# Fitting an antibody Fv to a SpoVG family protein

An arginine on a loop of the target sits in the middle of this site, its long, positively charged side chain reaching between the antibody's heavy and light chains. The target is a SpoVG family protein from an unclassified Hydrogenobaculum, possibly just one domain of it. All structures and binding effects here are predictions, and none is an experimental finding.

Target: MNVYIEKFYSFEVDYRNYRVLGYVDVKLENAVRLKYIKVLQNKLDNSVFLQMPTCKDSKKPFFELLDQNITEYIKQNVLKMLSENL

Starting Fv: VH: QVQLVESGGGVVQPGRSLRLSCAASGFTFSKADMHWVRQAPGKGLEWVAVITRNGEFKSYIESVKGRFTISRDNSKNTLYLQMNSLRVEDTAVYYCALDYEGSDEDSFNWGQGTLVTVSS VL: DVVMTQSPLSLAVTLGQPASISCRSTQSLVDIDGETYLNWFQQRPGQSPRRLIYKASKRASGVPDRFSGSESGTDFTLKISRVEAEDVGLYYCMQEFQSPFTFGQGTKVEIK

Predicted starting complex, target first:
Amino acid sequence: MNVYIEKFYSFEVDYRNYRVLGYVDVKLENAVRLKYIKVLQNKLDNSVFLQMPTCKDSKKPFFELLDQNITEYIKQNVLKMLSENL
Amino acid sequence: QVQLVESGGGVVQPGRSLRLSCAASGFTFSKADMHWVRQAPGKGLEWVAVITRNGEFKSYIESVKGRFTISRDNSKNTLYLQMNSLRVEDTAVYYCALDYEGSDEDSFNWGQGTLVTVSS
Amino acid sequence: DVVMTQSPLSLAVTLGQPASISCRSTQSLVDIDGETYLNWFQQRPGQSPRRLIYKASKRASGVPDRFSGSESGTDFTLKISRVEAEDVGLYYCMQEFQSPFTFGQGTKVEIK
């Protein structure tokens, strides 16, 4: 599957256990644009994880990434972008 | 027995610096997040800063950002607060506190506090 | 910032009677792990604070079972089922969900 990272919006919010690093937009197969995927960092082990945008009322995600390779690709590219901006 | 002992408080003029220390014993220091909390005379509690157990994440109240630096030395079981450009409104008793959550125990323990007075 | 509002600010209670202190948050304190990051602290006269309740409803080690905490949405309550002389002092709620962490104004509990 062809995954393209279109934009990363840097935006930091500190929680007790996590830090929000920002949001990312991705394009899949040159056909679907997924917007505002949240990028978080766990404060215990520094690992990065993704949270899909959620419905305000139910807190349920609007969509899910079923293929972990897509998730991992996005994470690795965001981490690379963050290290280059230091 | 958990023990936290703050030191380094005193009377200083506005614009000067102080360094507070908190010596810790009776628990595994490197497993606890550490906080500074202050209480101005006759006022309530105000959280000042936190540093995570590995020292990698720090957060502060807005009024002290750029002036105060929280740090820790896990090899010496010591928490620090470097306070620069002190203002009269920083006058307070400063407490260090540990924040530990584990499967067999949880703790949020406070030291006895050290008084910082900023006046001309 | 998350604002914590306590009510009442002062409370006079007869020994052996119940006491209740309220705390309201301007936003949810429930984290991704499903836990609610709300603490209750007690500060006896002339002493450092100590934690009574963590995660809204869990009693800290060594805290008597007459103390209990509850939550309903963004409203939090500390209850003392039967007030004893040693319960005199200041009580604070504190959110530990989002930086900067914040305390309520405090509630002074006295024996009348």
């Amino acid at each position: 599957m062809n995954v393209y990272i279109e934009k990363f919006y840097s935006f930091e919010v500190d929680y007790r256990n996590y830090r929000v690093l920002g949001y990312v937009d991705v394009k899949l197969e040159n056909a679907v644009r997924l917007k505002y995927i949240k990028v978080l960092q766990n404060k215990l082990d520094n690992s990065v994880f993704l949270q899909m945008p959620t419905c305000k009322d139910s807190k349920k995600p609007f969509f899910e990434l079923l293929d972990q390779n897509i998730t991992e690709y996005i994470k690795q590219n965001v981490l690379k972008m963050l290290s280059e901006n230091l | 027995q958990v023990q936290l002992v703050e030191s380094g408080g005193g009377v200083v003029q506005p614009g000067r610096s102080l360094r507070l220390s908190c010596a810790a014993s009776g628990f595994t220091f490197s497993k606890a997040d550490m906080h500074w909390v202050r209480q101005a005379p006759g006022k309530g509690l105000e959280w000042v800063a936190v540093i995570t157990r590995n020292g990698e994440f720090k957060s502060y109240i807005e009024s002290v950002k750029g002036r105060f630096t929280i740090s820790r030395d896990n090899s010496k079981n010591t928490l620090y607060l470097q306070m620069n450009s002190l203002r009269v409104e920083d006058t307070a008793v400063y407490y260090c506190a540990l924040d530990y959550e584990g499967s067999d125990e949880d703790s949020f323990n406070w030291g006895q506090g050290t008084l910082v007075t900023v006046s001309s | 910032d998350v604002v914590m509002t306590q009510s009442p600010l002062s409370l006079a209670v007869t020994l052996g009677q119940p006491a209740s202190i309220s705390c309201r948050s301007t936003q949810s304190l429930v984290d991704i792990d499903g836990e609610t990051y709300l603490n209750w602290f007690q500060q006896r006269p002339g002493q450092s604070p100590r934690r009574l309740i963590y995660k809204a409803s869990k009693r800290a080690s060594g805290v008597p079972d007459r103390f209990s905490g509850s939550e309903s949405g963004t409203d939090f309550t500390l209850k003392i089922s039967r007030v004893e002389a040693e319960d005199v002092g200041l009580y604070y709620c504190m959110q530990e969900f989002q930086s900067p962490f914040t305390f309520g104004q405090g509630t002074k509990v006295e024996i009348k």

Numbering runs sequentially along each chain. The arginine is target R16, held by salt bridges from heavy D99, heavy E101 and light E96. Light CDR3 follows target V13 through R16, light CDR1 meets target N17 and Y18, and heavy CDR2 lies by target K43 and L44. Each variant is built on the current lead, initially this Fv, and compared with it.

## 1. Heavy R53→P + light S99→G

Heavy R53 rests against target L44, while light S99 lies along target D14 and shares a backbone hydrogen bond with it. The bottom line on this pair is poorer predicted binding, so the lead stands.

The variant has no reliable pose. Proline restricts a backbone and glycine loosens it, so either could disturb its loop.

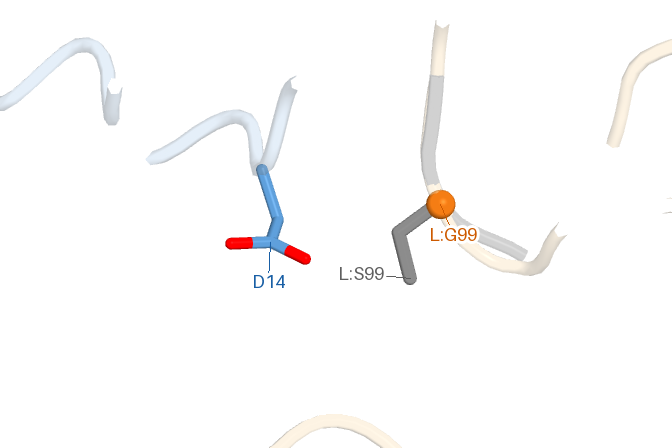
Light S99→G beside target D14, with the old side chain gray, the new one orange and target residues blue. Each close-up shows one of several predicted models, with close polar atoms joined by dashes; the description keeps to bonds found in a majority of the models.

## 2. Heavy F57→L + light F97→L

Heavy F57 spreads across target R19, Q41 and K43. Light F97 touches target Y15, and its backbone hydrogen-bonds to that of target R16. The sequence containing both leucines is predicted to bind far more loosely and is dropped.

No trustworthy pose emerges. Losing aromatic surface is a plausible cause, but this variant cannot say which ring matters.

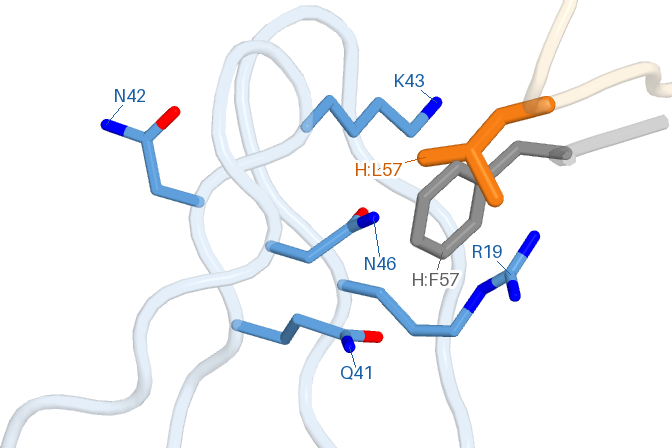
Heavy F57→L with target R19, Q41, N42, K43 and N46.

## 3. Heavy N54→L + light I32→F

Heavy N54 only grazes target K43 and L44, and light I32 sits against target Y18 and F49. With these substitutions included, the binder is expected to underperform the current lead, which stays.

Heavy L54 finds no lasting contact, while light F32 keeps the old partners and adds target L40 and Q51. The wider contact does not explain the loss; the ring may fit awkwardly, or the leucine may suit its loop poorly.

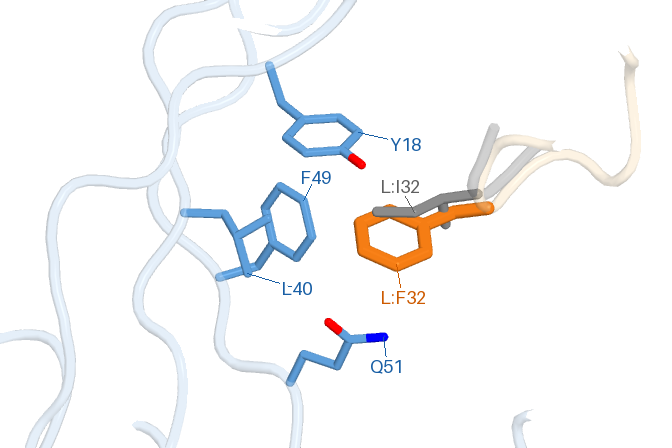
Light I32→F with target Y18, L40, F49 and Q51.

## 4. Heavy E56→N + light Y37→F

Heavy E56 hydrogen-bonds to target N46. Light Y37, in CDR1, flanks target R16 and hydrogen-bonds to target N17. The pair likely makes the binder neither tighter nor looser, and the lead is unchanged.

Heavy N56 hardly reaches target N46. Light F37 still flanks the arginine, but both it and light D31 lose their bonds to target N17. Heavy N54 gains a bond to the backbone of target L44, which may compensate.

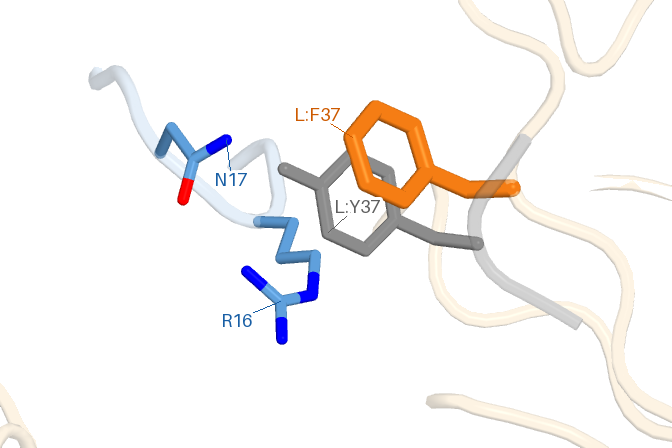
Light Y37→F with target R16 and N17.

## 5. Light E96→D

Light E96 lies against target R16 and forms a salt bridge with it. The predicted result of shortening it is improved binding, and this variant becomes the current lead.

Light D96 keeps both interactions, so the contacts alone do not explain the gain. Aspartate has one methylene fewer and may present the same charge with less crowding or less flexibility to give up.

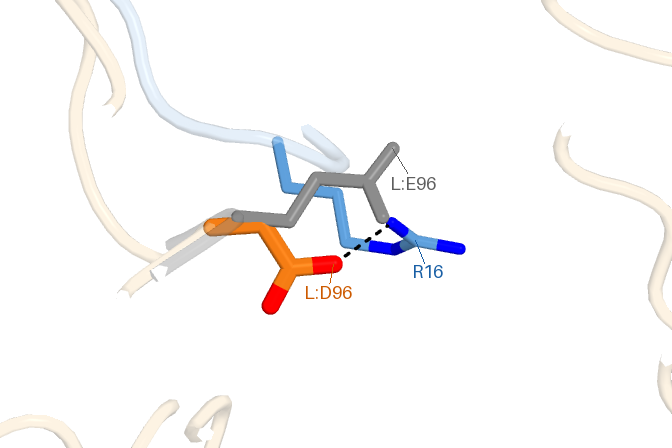
Light E96→D beside target R16.

## 6. Light S28→D + light F97→L

Light S28, in CDR1, merely brushes target K59, and light F97 has its contacts with target Y15 and the R16 backbone. The sequence containing this pair is modelled to bind more tightly, and both substitutions carry forward.

Light D28 forms a salt bridge with target K59, and light L97 preserves the phenylalanine's contacts, although light D31 loses its bond to target N17. The new charge pair is an appealing explanation, but neither substitution is tested alone.

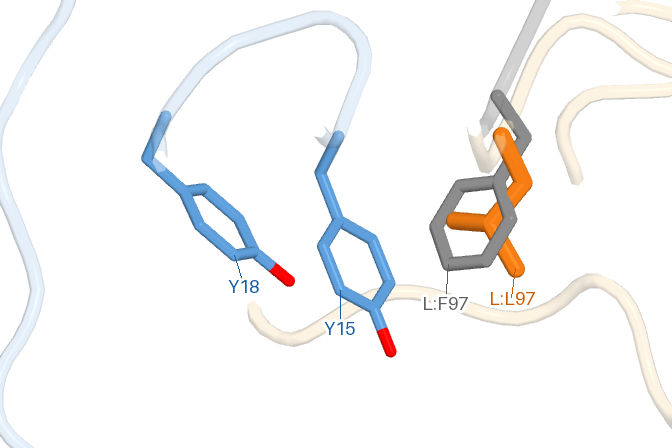
Light F97→L with target Y15 and Y18.

## 7. Light D28→V + light D31→T

Light D28 pairs with target K59, while light D31 now both touches and hydrogen-bonds to target Y18. Carrying these substitutions, the binder is predicted to fall far short of the current lead, which is retained.

Its placement on the target is uncertain. Valine cannot form a salt bridge and threonine is a neutral replacement for an acid, so light CDR1 plausibly loses its polar anchoring.

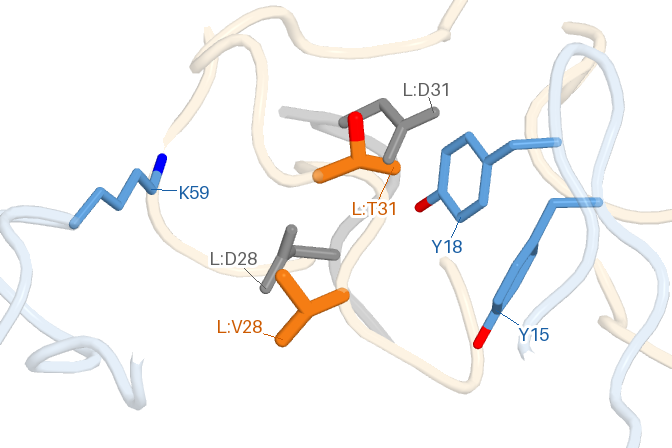
Light D28→V + light D31→T with target Y15, Y18 and K59.

## 8. Heavy F57→L

Here the ring covering target R19, Q41 and K43 is replaced on its own. The substitution likely makes a much looser binder than the current lead and is not kept.

Heavy L57 reaches only target K43. A flat ring can lie across long polar side chains, and leucine is probably too compact to do so. This substitution may also account for much of the loss in variant 2.

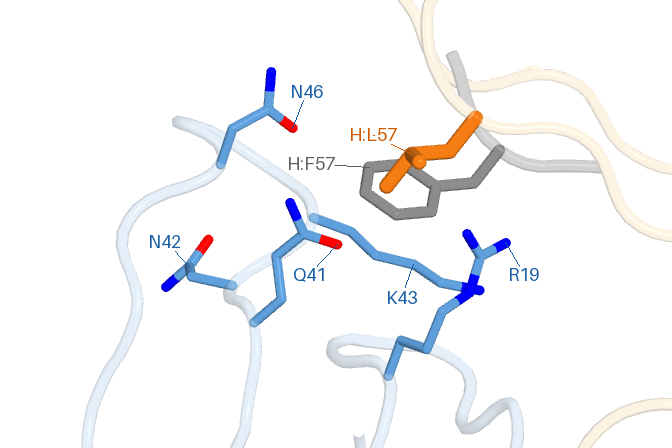
Heavy F57→L with target R19, Q41, N42, K43 and N46.

## 9. Heavy F57→Q + light Q98→V

Heavy F57 has the same partners as before, and light Q98 contacts target V13 and Y15. The bottom line is poorer computed binding, and the lead holds.

Heavy Q57 stays against target K43 and hydrogen-bonds to target R19 and N46, while light V98 retains only target Y15. The new bonds may partly replace the ring, since the drop is smaller than with leucine, but the second substitution blurs that comparison.

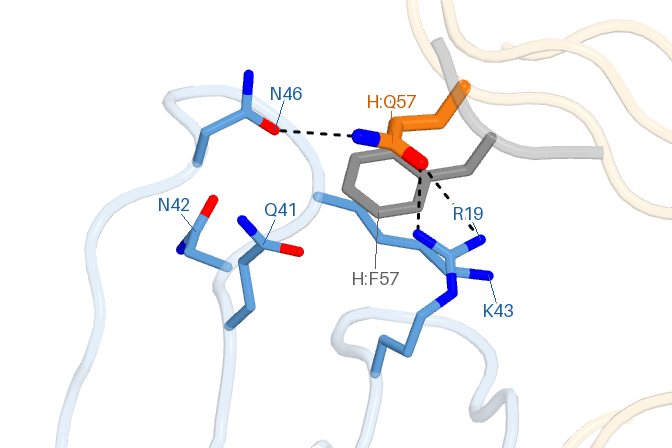
Heavy F57→Q with target R19, Q41, N42, K43 and N46.

## 10. Heavy D99→P + light Y37→W

Heavy D99, in CDR3, forms a salt bridge with target R16; light Y37 borders that arginine and bonds to target N17. The sequence containing both changes is predicted to bind much more loosely and is set aside.

There is no dependable pose to inspect. Proline removes a countercharge and tryptophan adds bulk, so either might spoil the arginine's pocket.

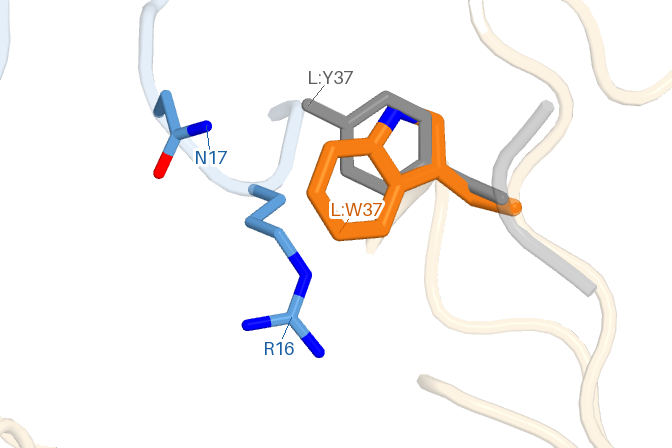
Light Y37→W with target R16 and N17.

## 11. Light I32→T + light Q98→N

Light I32 contacts target Y18 and F49, and light Q98 contacts target V13 and Y15. With this pair in place, the binder is expected to trail the current lead badly, so neither substitution is kept.

The complex cannot be placed with confidence. Threonine offers less nonpolar surface and asparagine less reach, which could weaken contact with these hydrophobic and aromatic partners.

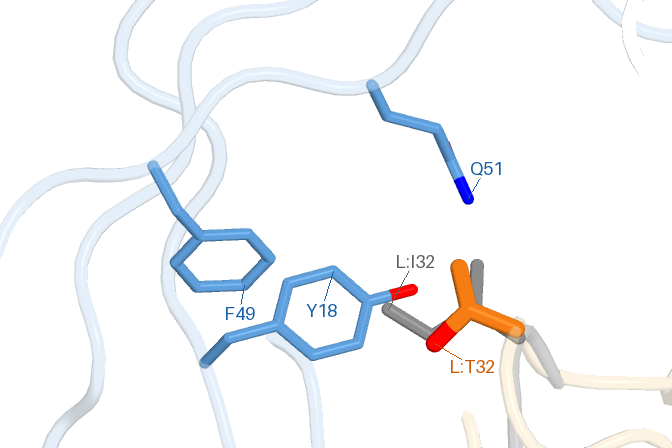
Light I32→T with target Y18, F49 and Q51.

## 12. Light Y37→L + light D96→L

Both residues touch target R16, with light D96 supplying a salt bridge and light Y37 also bonding to target N17. The two leucines likely make a far looser binder, and the lead remains.

Each still touches the arginine, but those polar interactions disappear. Light D31 also leaves target Y18, while heavy E101 picks up a bond to target N17. Nonpolar contact is probably a poor substitute for a countercharge here.

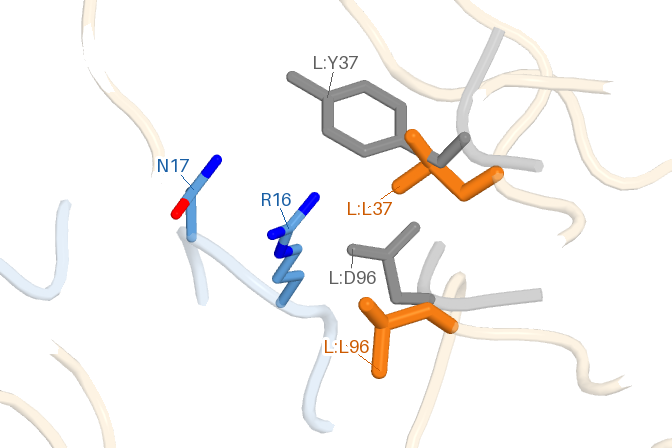
Light Y37→L + light D96→L with target R16 and N17.

## 13. Light D96→K

This reverses the charge of the aspartate paired with target R16. The computed verdict is much poorer binding, so the aspartate stays.

Light K96 scarcely meets the arginine, which also loses heavy D99 and instead pairs with light D31 and hydrogen-bonds to light Y37. Light Y37 in turn releases target N17. Repulsion between like charges probably drives this rearrangement.

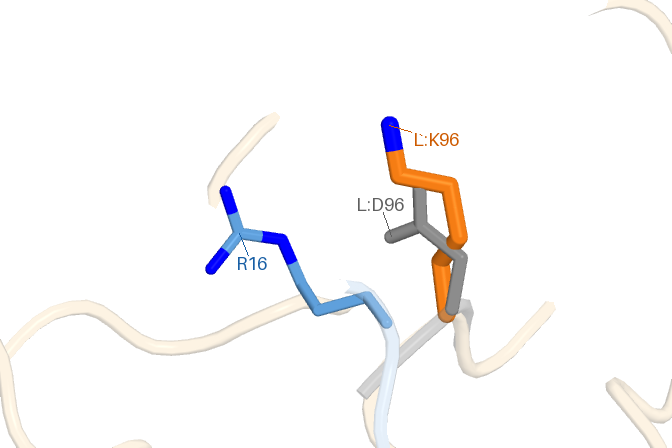
Light D96→K beside target R16.

## 14. Light I32→L + light S99→I

Light I32 sits against target Y18 and F49, and light S99 runs along target D14. The sequence containing this pair is predicted to bind more tightly and becomes the current lead.

Light L32 keeps target Y18 and trades F49 for Q51. Light I99 preserves the backbone bond to target D14 and extends to Y15. Elsewhere, light D31 regains target N17, while heavy E101 loses target R16, heavy F57 loses target R19, and light Q98 loses target Y15. Better nonpolar fit may outweigh those losses, though the credit cannot be divided between the substitutions.

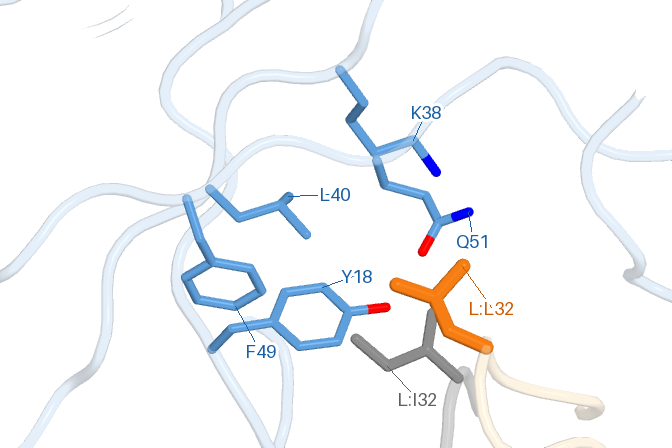
Light I32→L with target Y18, K38, L40, F49 and Q51.

## 15. Heavy F57→L

In the current lead, heavy F57 lies against target D14 and K43. With leucine there, the binder is expected to underperform by a wide margin, and phenylalanine is retained.

Heavy L57 touches only target K43. Heavy T52 and N54 lose target L44, including the backbone hydrogen bond from N54, although light L32 gains target F49. The ring may help seat the whole of heavy CDR2.

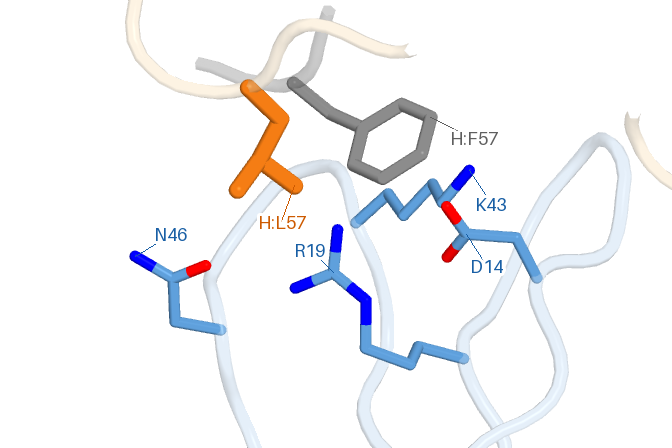
Heavy F57→L with target D14, R19, K43 and N46.

## What this target wants

The best design overall is variant 14, carrying light S28→D + I32→L + E96→D + F97→L + S99→I with the heavy chain unchanged. It is predicted to bind far better than the starting Fv, with moderate confidence in the modelled interface.

Final Fv: VH: QVQLVESGGGVVQPGRSLRLSCAASGFTFSKADMHWVRQAPGKGLEWVAVITRNGEFKSYIESVKGRFTISRDNSKNTLYLQMNSLRVEDTAVYYCALDYEGSDEDSFNWGQGTLVTVSS VL: DVVMTQSPLSLAVTLGQPASISCRSTQDLVDLDGETYLNWFQQRPGQSPRRLIYKASKRASGVPDRFSGSESGTDFTLKISRVEAEDVGLYYCMQDLQIPFTFGQGTKVEIK

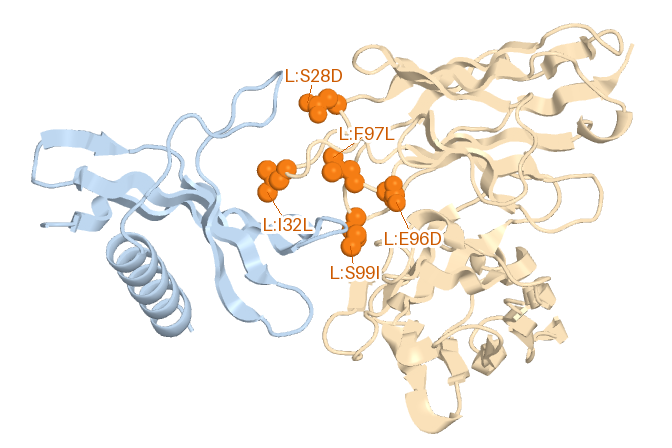
The final complex, with the target pale blue, the binder pale orange and side chains that differ from the start as orange spheres.

The predictions favor an acidic pocket for target R16, with aspartate at light 96 and heavy 99 and aromatic walls from light Y37 and F101. Aspartate outperforms glutamate at light 96 in a direct comparison. Heavy 57 favors phenylalanine against target K43, beside the heavy CDR2 residues that meet target L44.

Paired substitutions give less certain support to acids at light 28 and 31, facing target K59 and N17/Y18, and to a medium-sized aliphatic side chain at light 32 against target Y18. In light CDR3, the best design keeps backbone bonds to target D14 and R16, places L97 and I99 against target Y15, and reaches target V13 with Q98.

The clearest things to avoid are a positive charge at light 96 and leucine at heavy 57. Variants that strip acids from the arginine pocket or light CDR1, put proline in the contacting loops, or shrink light 32 and 98 together also fare poorly in the predictions.